# Shaping a minibinder for beta-hydroxyacyl-ACP dehydratase

An arginine stands out at this site on bacterial beta-hydroxyacyl-ACP dehydratase, projecting from a strand beside a patch of leucine and phenylalanine. The starting 75-residue minibinder pairs its second strand with that target strand and lays two helices over the patch. All structures and binding effects here are computed, not measured, and may be mistaken.

Target sequence: MQPIEKLIPHRPPFLFVDEIIAESADRLTTRRRIRPEEDFFRGHYPGNPIMPGVLICESVFQSGCIFLSKQLAAKGEDLSRYTPVLTRITEVKFKNPVKPGDELIIEVRLKDRLGRFMFLSGSVRTADNRKVLTVDFGVALVENTGNGNGAYTPEAS

Starting binder: GNFYVAFPVPDEDGNLQMFVLDMRGKPSYEYAIRVLRQVIEILEEHGSERALREAERYRRALAIVKRWLEEERRQ

Predicted complex (target, then binder):
């Protein structure tokens, strides 16, 4: 069973992490295979499929959310009360494009942990070690209650 | 289906910092304000010097979004 579904609310088609491949106290590494049939290739760009840079960043952000959720779950927090939310990006550097068939290796590293807030740095390489991007960003676990206007609530089990 | 709102906010040094809020569901200024308030609360509850400096950045972002909501309501 993939533990990702229990850690973040994202689901296909907006799920950009396949699995966790390594974890320590200050970093998490995930992977995502980029398949030729991914829907975003149809419009970006016809005849020249390139993964949109913002979706590469999304794979990093989802990995950061996974990392924060795992840290708080290990401390006994009830994750069904919270939604992981990207809050701020401080720097993005794009290096090389991602094409159909690439496999992304995504690493997030803890810069600061402030309760339910983490500030992270992220890097993405292909499995053949081609540098793709780096990004610094913040993620928070925000409480779900009180929102009757389409709020997402993770299912716990 | 997530939806993001991205906007620049100057810091103390005048450098633009890009705030990107995950808007979940239907985007609204009211939801963005609620998220920003919760982030500020998290950081202020922690209370370290680093957390309080970070909270100040979110307070600046909150002021911007509140002004946008007021402008929208006058229209």
């Amino acid at each position: 069973m993939q533990p990702i579904e229990k850690l973040i609310p994202h689901r296909p088609p907006f799920l950009f992490v396949d699995e966790i491949i390594a974890e320590s106290a200050d970093r998490l590494t995930t992977r995502r295979r980029i398949r030729p049939e991914e829907d975003f290739f149809r419009g970006h760009y016809p005849g020249n499929p390139i993964m949109p840079g913002v979706l590469i960043c999304e794979s990093v952000f989802q990995s950061g959310c996974i990392f924060l959720s795992k840290q708080l779950a290990a401390k006994g927090e009830d994750l069904s009360r919270y939604t992981p939310v990207l809050t701020r990006i401080t720097e993005v550097k794009f290096k090389n494009p991602v094409k159909p068939g690439d496999e992304l290796i995504i690493e997030v590293r803890l810069k600061d942990r402030l309760g339910r807030f983490m500030f992270l740095s992220g890097s993405v390489r292909t499995a053949d070690n081609r540098k793709v991007l780096t990004v610094d960003f913040g993620v928070a676990l925000v409480e779900n209650t009180g929102n009757g206007n389409g709020a997402y609530t993770p299912e716990a089990s | 289906g997530n939806f993001y709102v991205a906007f620049p906010v100057p810091d103390e040094d005048g450098n633009l910092q890009m705030f990107v809020l995950d808007m979940r569901g239907k985007p609204s200024y009211e939801y963005a304000i609620r998220v920003l308030r919760q982030v500020i609360e998290i950081l202020e509850e922690h209370g370290s010097e680093r957390a309080l400096r970070e909270a100040e950045r979110y307070r600046r972002a909150l002021a911007i979004v509140k002004r946008w909501l007021e402008e929208e309501r006058r229209q």

Each variant makes its swaps in the parent, the best binder so far.

## p.Gln38Trp, p.Leu43Met and p.Ser48Val

In the binder's first helix, Gln38 rests against target Val142 and hydrogen-bonds to the Glu143 backbone, while Leu43 covers target Leu114 and Phe117. Loop residue Ser48 grazes that leucine. The variant ranks far worse than the parent. It has no reliable pose, so crowding by tryptophan is only a guess.

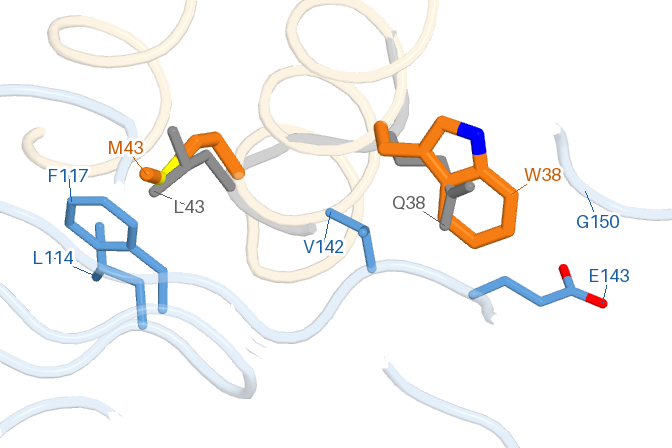
Swaps p.Gln38Trp and p.Leu43Met near target Leu114, Phe117, Val142 and Glu143, with old side chains gray, new ones orange and target residues blue. These views use one predicted model apiece and draw its polar contacts as dashes; the description keeps to bonds found in a majority of the models.

## p.Asn2Glu, p.Phe19Leu and p.Tyr31Phe

Binder loop residue Asn2 touches target Phe14, strand residue Phe19 leans on target Arg88, and first-helix Tyr31 has no steady partner. The swaps are predicted to be neutral, so the parent stays. Phe31 finds target Tyr152, but Leu19 leaves the arginine and binder Met18 loses its backbone bond to target Ile89. Gains and losses may cancel.

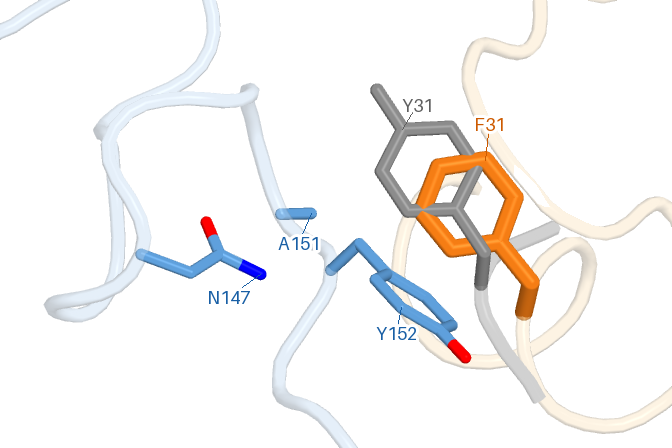
Swap p.Tyr31Phe near target Asn147, Ala151 and Tyr152.

## p.Gln17Glu and p.Tyr31Arg

On the binder's pairing strand, Gln17 hydrogen-bonds to target Arg88, while Tyr31 lies free of the target. Computed binding is about level, and neither swap is kept. Despite its complementary charge, Glu17 only brushes the arginine, and Arg31 finds no lasting partner.

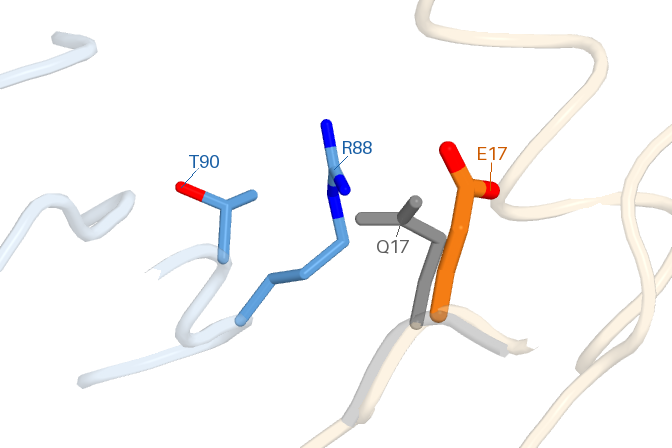
Swap p.Gln17Glu beside target Arg88 and Thr90.

## p.Arg24Ile and p.Arg57Glu

Binder loop residue Arg24 contacts target Thr83, and second-helix Arg57 sits near the like charge of target Arg88. The variant ranks alongside the parent, which stays. Ile24 adds target Tyr152, and Glu57 forms a salt bridge with the arginine. These attractive contacts leave the lack of gain unexplained.

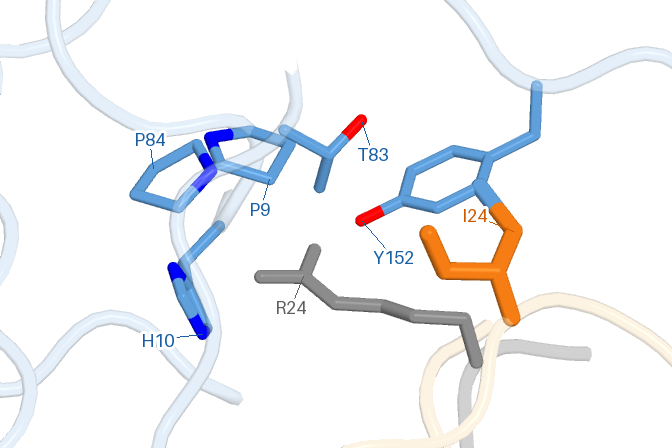
Swap p.Arg24Ile near target Thr83, Pro84 and Tyr152.

## p.Gln17Glu, p.Tyr31Arg and p.Arg57Ile

Binder Gln17 and Arg57 both neighbor target Arg88, offering a hydrogen bond and a like charge respectively, while Tyr31 is unengaged. This combination outperforms the parent in silico and replaces it. Glu17 now salt-bridges the arginine, Ile57 lies against it, and Arg31 skims target Glu155. The other two swaps were neutral together, so Ile57 makes the difference in this background, perhaps by replacing repulsion with nonpolar contact.

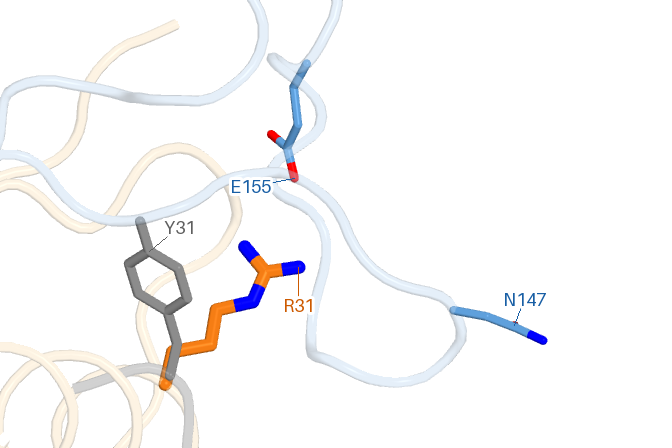
Swap p.Tyr31Arg near target Asn147 and Glu155.

## p.Gly25Arg and p.Lys26Phe

Binder loop residues Gly25 and Lys26 scarcely reach target Glu155. Computed binding goes up, and both swaps carry forward. Arg25 forms a salt bridge with target Glu58 and lies against Leu86 and Tyr152, while Phe26 has no consistent contact. Arginine's long stem and charged tip plausibly suit this mixed surface, though its effect is not isolated.

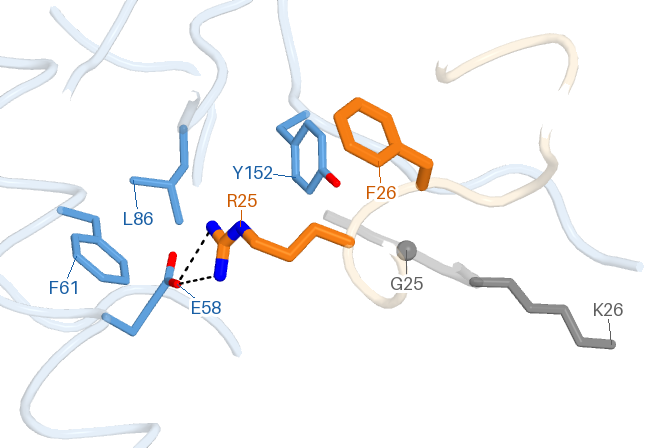
Swaps p.Gly25Arg and p.Lys26Phe near target Glu58, Phe61, Leu86 and Tyr152, with the old binder overlaid on the new pose.

## p.Val20Phe and p.Arg25Met

Binder strand residue Val20 touches target Ile89 and pairs with its backbone, while Arg25 bridges to target Glu58. The variant scores far below the parent. Phe20 only grazes the target strand, and Met25 retains just target Tyr152. Lost strand pairing and the missing salt bridge could both contribute.

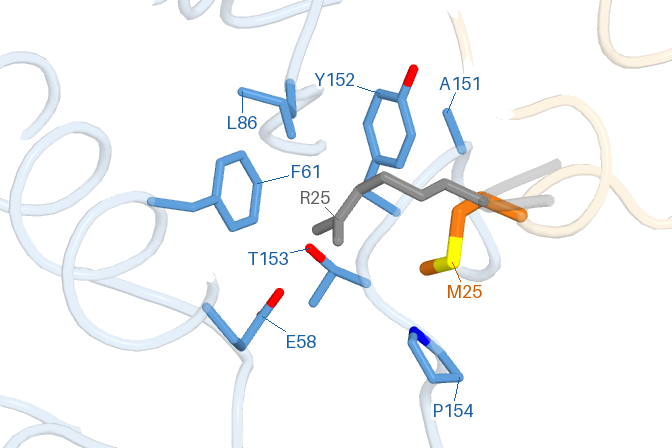
Swap p.Arg25Met near target Glu58, Phe61, Leu86 and Tyr152.

## p.Arg25Tyr and p.Tyr58Leu

Binder Arg25 holds target Glu58. The binder's own Tyr58, in the second helix, touches target Phe117 and hydrogen-bonds to Thr87 and the Arg88 backbone. Computed binding goes down. Tyr25 shifts to target Pro9 and Thr83, and Leu58 loses steady contact, suggesting that neither replacement can supply the original polar interactions.

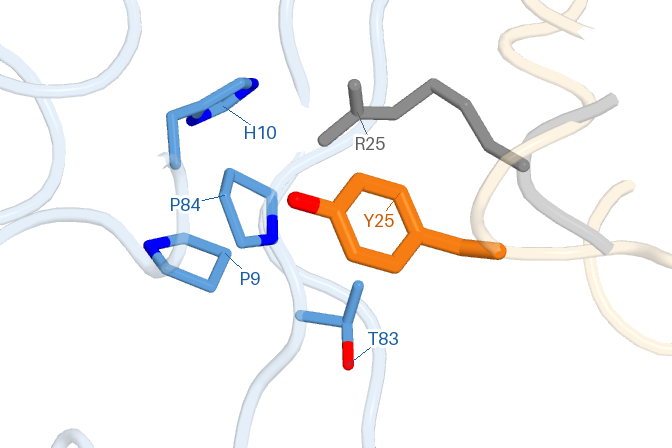
Swap p.Arg25Tyr near target Pro9, His10, Thr83 and Pro84, with the old binder overlaid on the new pose.

## p.Leu21His, p.Arg31Lys and p.Ala51Leu

Binder strand residue Leu21 rests on target Thr87, Arg31 hydrogen-bonds to target Thr145, and second-helix Ala51 meets target Leu114. The set is predicted to be strongly deleterious. No dependable pose emerges to explain why, although leucine may not fit the space alanine occupied.

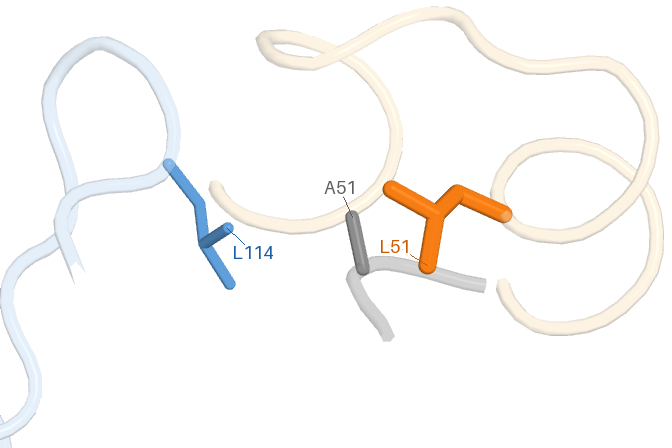
Swap p.Ala51Leu beside target Leu114, with the variant overlaid on the parent's pose.

## p.Gln38Lys and p.Arg50Phe

Binder Gln38 bonds to the backbone of target Glu143. Second-helix Arg50 salt-bridges target Asp112, though it also lies near target Arg88. The variant underperforms badly in silico. Its placement is uncertain, but removing polar anchors from both helices is a plausible cause.

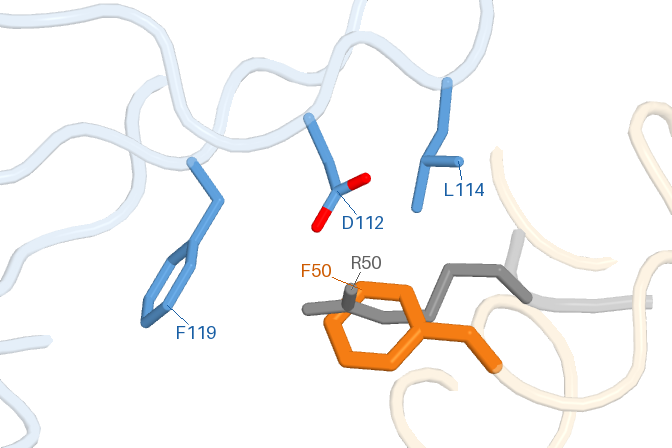
Swap p.Arg50Phe near target Asp112, Leu114 and Phe119.

## p.Phe19Leu, p.Ser48Ala and p.Glu54Asn

Binder Phe19 leans on target Arg88, and Ser48 brushes target Leu114. Second-helix Glu54 salt-bridges that arginine and touches target Phe117. Computed binding drops sharply. Leu19 keeps its contact, Ala48 has none, and Asn54 offers the arginine only a hydrogen bond. Losing the acid is a likely cause, although the swaps are not separated.

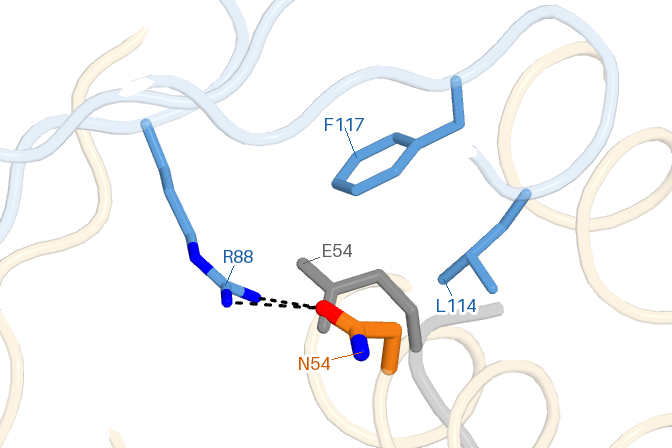
Swap p.Glu54Asn near target Arg88, Leu114 and Phe117.

## p.Arg34Glu, p.Val39Thr and p.Glu49Pro

In the binder's first helix, Arg34 touches target Thr145, and Val39 meets target Thr87 and Phe117. Glu49 begins the second helix without a target partner. The variant scores above the parent and succeeds it. Thr39 contacts target Phe117 and Ala140, while Glu34 and Pro49 make no steady contact. The interface offers little explanation, though proline often suits the start of a helix.

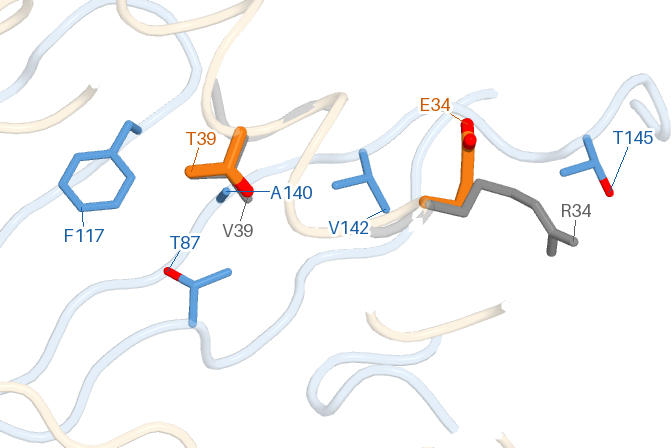
Swaps p.Val39Thr and p.Arg34Glu near target Thr87, Phe117, Ala140 and Thr145.

## p.Leu16Pro and p.Val20Ser

On the binder's pairing strand, Leu16 is unengaged, while Val20 both touches target Ile89 and bonds to its backbone. This variant ranks better and becomes the parent. Pro16 stays unengaged, Ser20 keeps just the backbone bond, and binder Met18 gains a backbone hydrogen bond to target Arg88. The strand may settle differently, but neither swap can be credited alone.

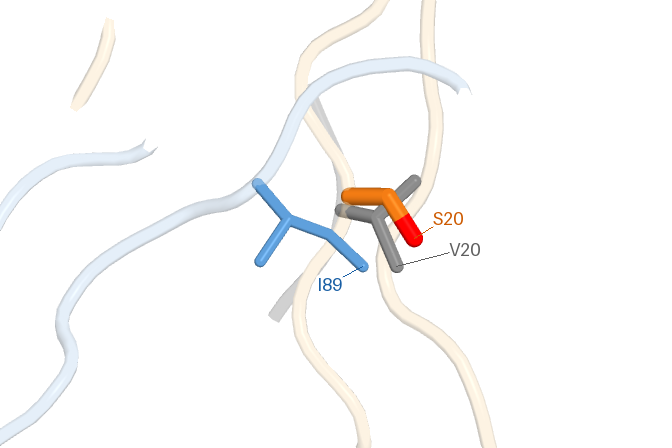
Swap p.Val20Ser beside target Ile89.

## p.Arg25Lys and p.Arg50Glu

Binder Arg25 engages target Glu58 and Leu86, while Arg50 engages target Asp112 and Leu114, each pairing a salt bridge with nonpolar contact. The result ranks far below the parent. Lys25 preserves both interactions, but Glu50 places a negative charge beside the aspartate. That reversal is the likelier culprit.

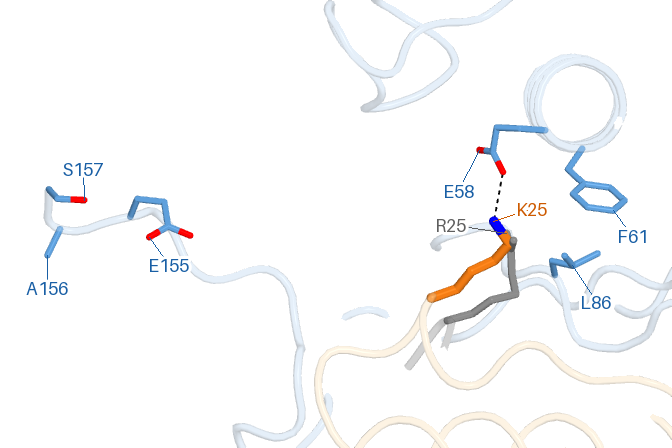
Swap p.Arg25Lys near target Glu58, Phe61 and Leu86.

## p.Glu17Thr, p.Gln38Asn and p.Leu43Trp

Binder Glu17 pairs with target Arg88, Gln38 meets target Val142 and Glu143, and Leu43 covers target Leu114 and Phe117. Together the swaps are predicted to be highly deleterious. Without a trustworthy pose, the lost charge, shorter amide and bulky ring all remain possible causes.

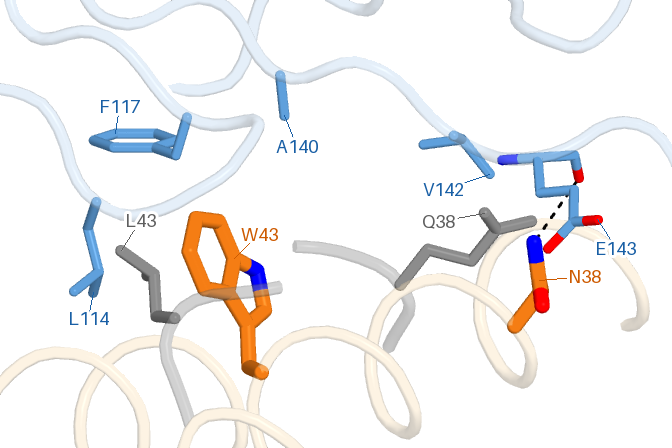
Swaps p.Leu43Trp and p.Gln38Asn near target Leu114, Phe117, Val142 and Glu143.

## p.Ser20Val and p.Arg25Gly

These swaps restore starting residues where binder Ser20 pairs with target Ile89 and Arg25 reaches target Glu58 and Leu86. The variant scores below the parent. Val20 regains side-chain contact with the isoleucine, but Gly25 has no steady partner, and binder Met18 loses its bond to target Arg88. This fits a useful salt bridge at position 25, without isolating it.

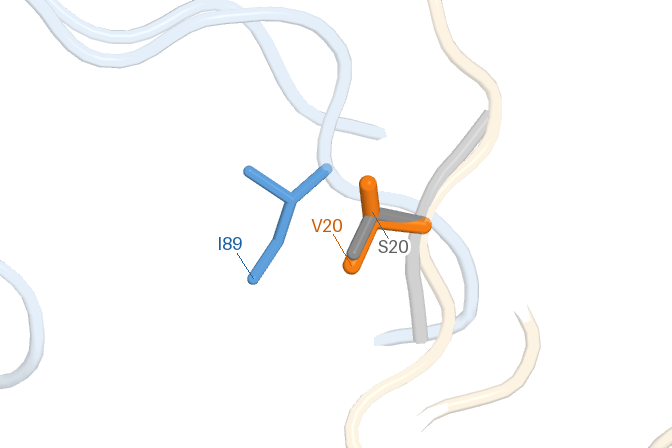
Swap p.Ser20Val beside target Ile89.

## p.Met18Glu and p.Glu54Met

Both binder residues hold target Arg88, Met18 through a backbone hydrogen bond and Glu54 through a salt bridge. Computed binding falls steeply. Glu18 merely skims the target strand, and Met54 lies against target Leu114 and Phe117. The added nonpolar contact apparently cannot make up for releasing the arginine.

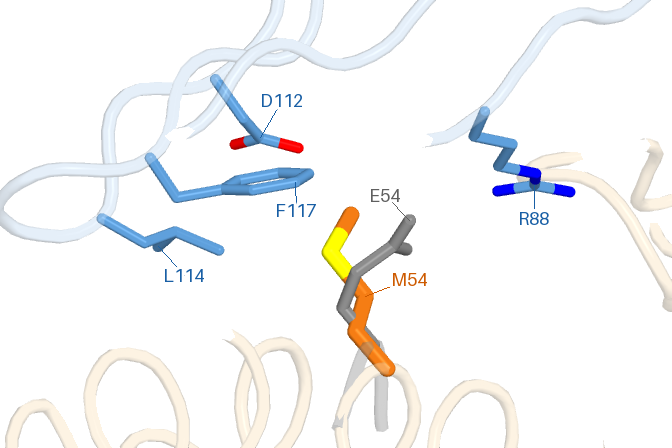
Swap p.Glu54Met near target Arg88, Asp112, Leu114 and Phe117.

## The resulting design

The best design is the parent established by p.Leu16Pro and p.Val20Ser. It also carries p.Gln17Glu, p.Gly25Arg, p.Lys26Phe, p.Tyr31Arg, p.Arg34Glu, p.Val39Thr, p.Glu49Pro and p.Arg57Ile. It ranks far better than the start, with a confidently predicted interface.

Final binder: GNFYVAFPVPDEDGNPEMFSLDMRRFPSYERAIEVLRQTIEILEEHGSPRALREAEIYRRALAIVKRWLEEERRQ

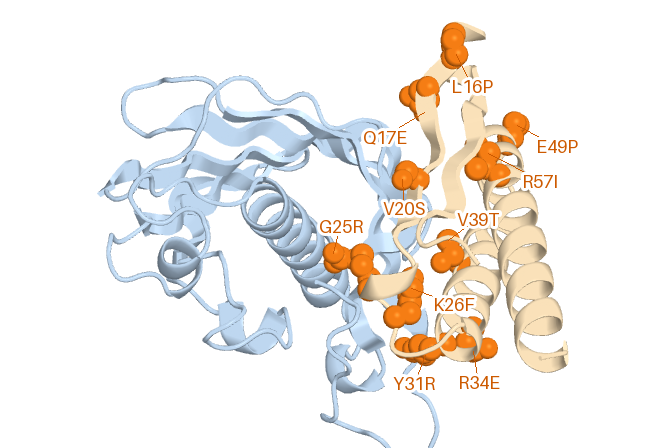
The whole final complex, with the target pale blue, the binder pale orange and side chains that differ from the start as orange spheres.

## What this target wants

The predictions favor surrounding target Arg88 with acids at binder positions 17 and 54 and nonpolar side chains at 19 and 57. They also favor positive charges at binder positions 25 and 50, facing target Glu58 and Asp112 respectively, with arginine at both in the best design.

Along the pairing strand, a small residue at binder position 20 preserves the backbone bond to target Ile89, while binder Leu21 and Tyr58 cover target Thr87, the tyrosine adding a hydrogen bond. The target's Leu114 and Phe117 patch is met by modest side chains, binder Thr39, Leu43 and Ala51, and binder Gln38 reaches the backbone of target Glu143.

Because the swaps come in groups, these individual preferences are inferences. The predictions argue against extra bulk at binder positions 20, 43 and 51, against replacing Gln38 or Tyr58, and against giving up the complementary charges at 25, 50 and 54.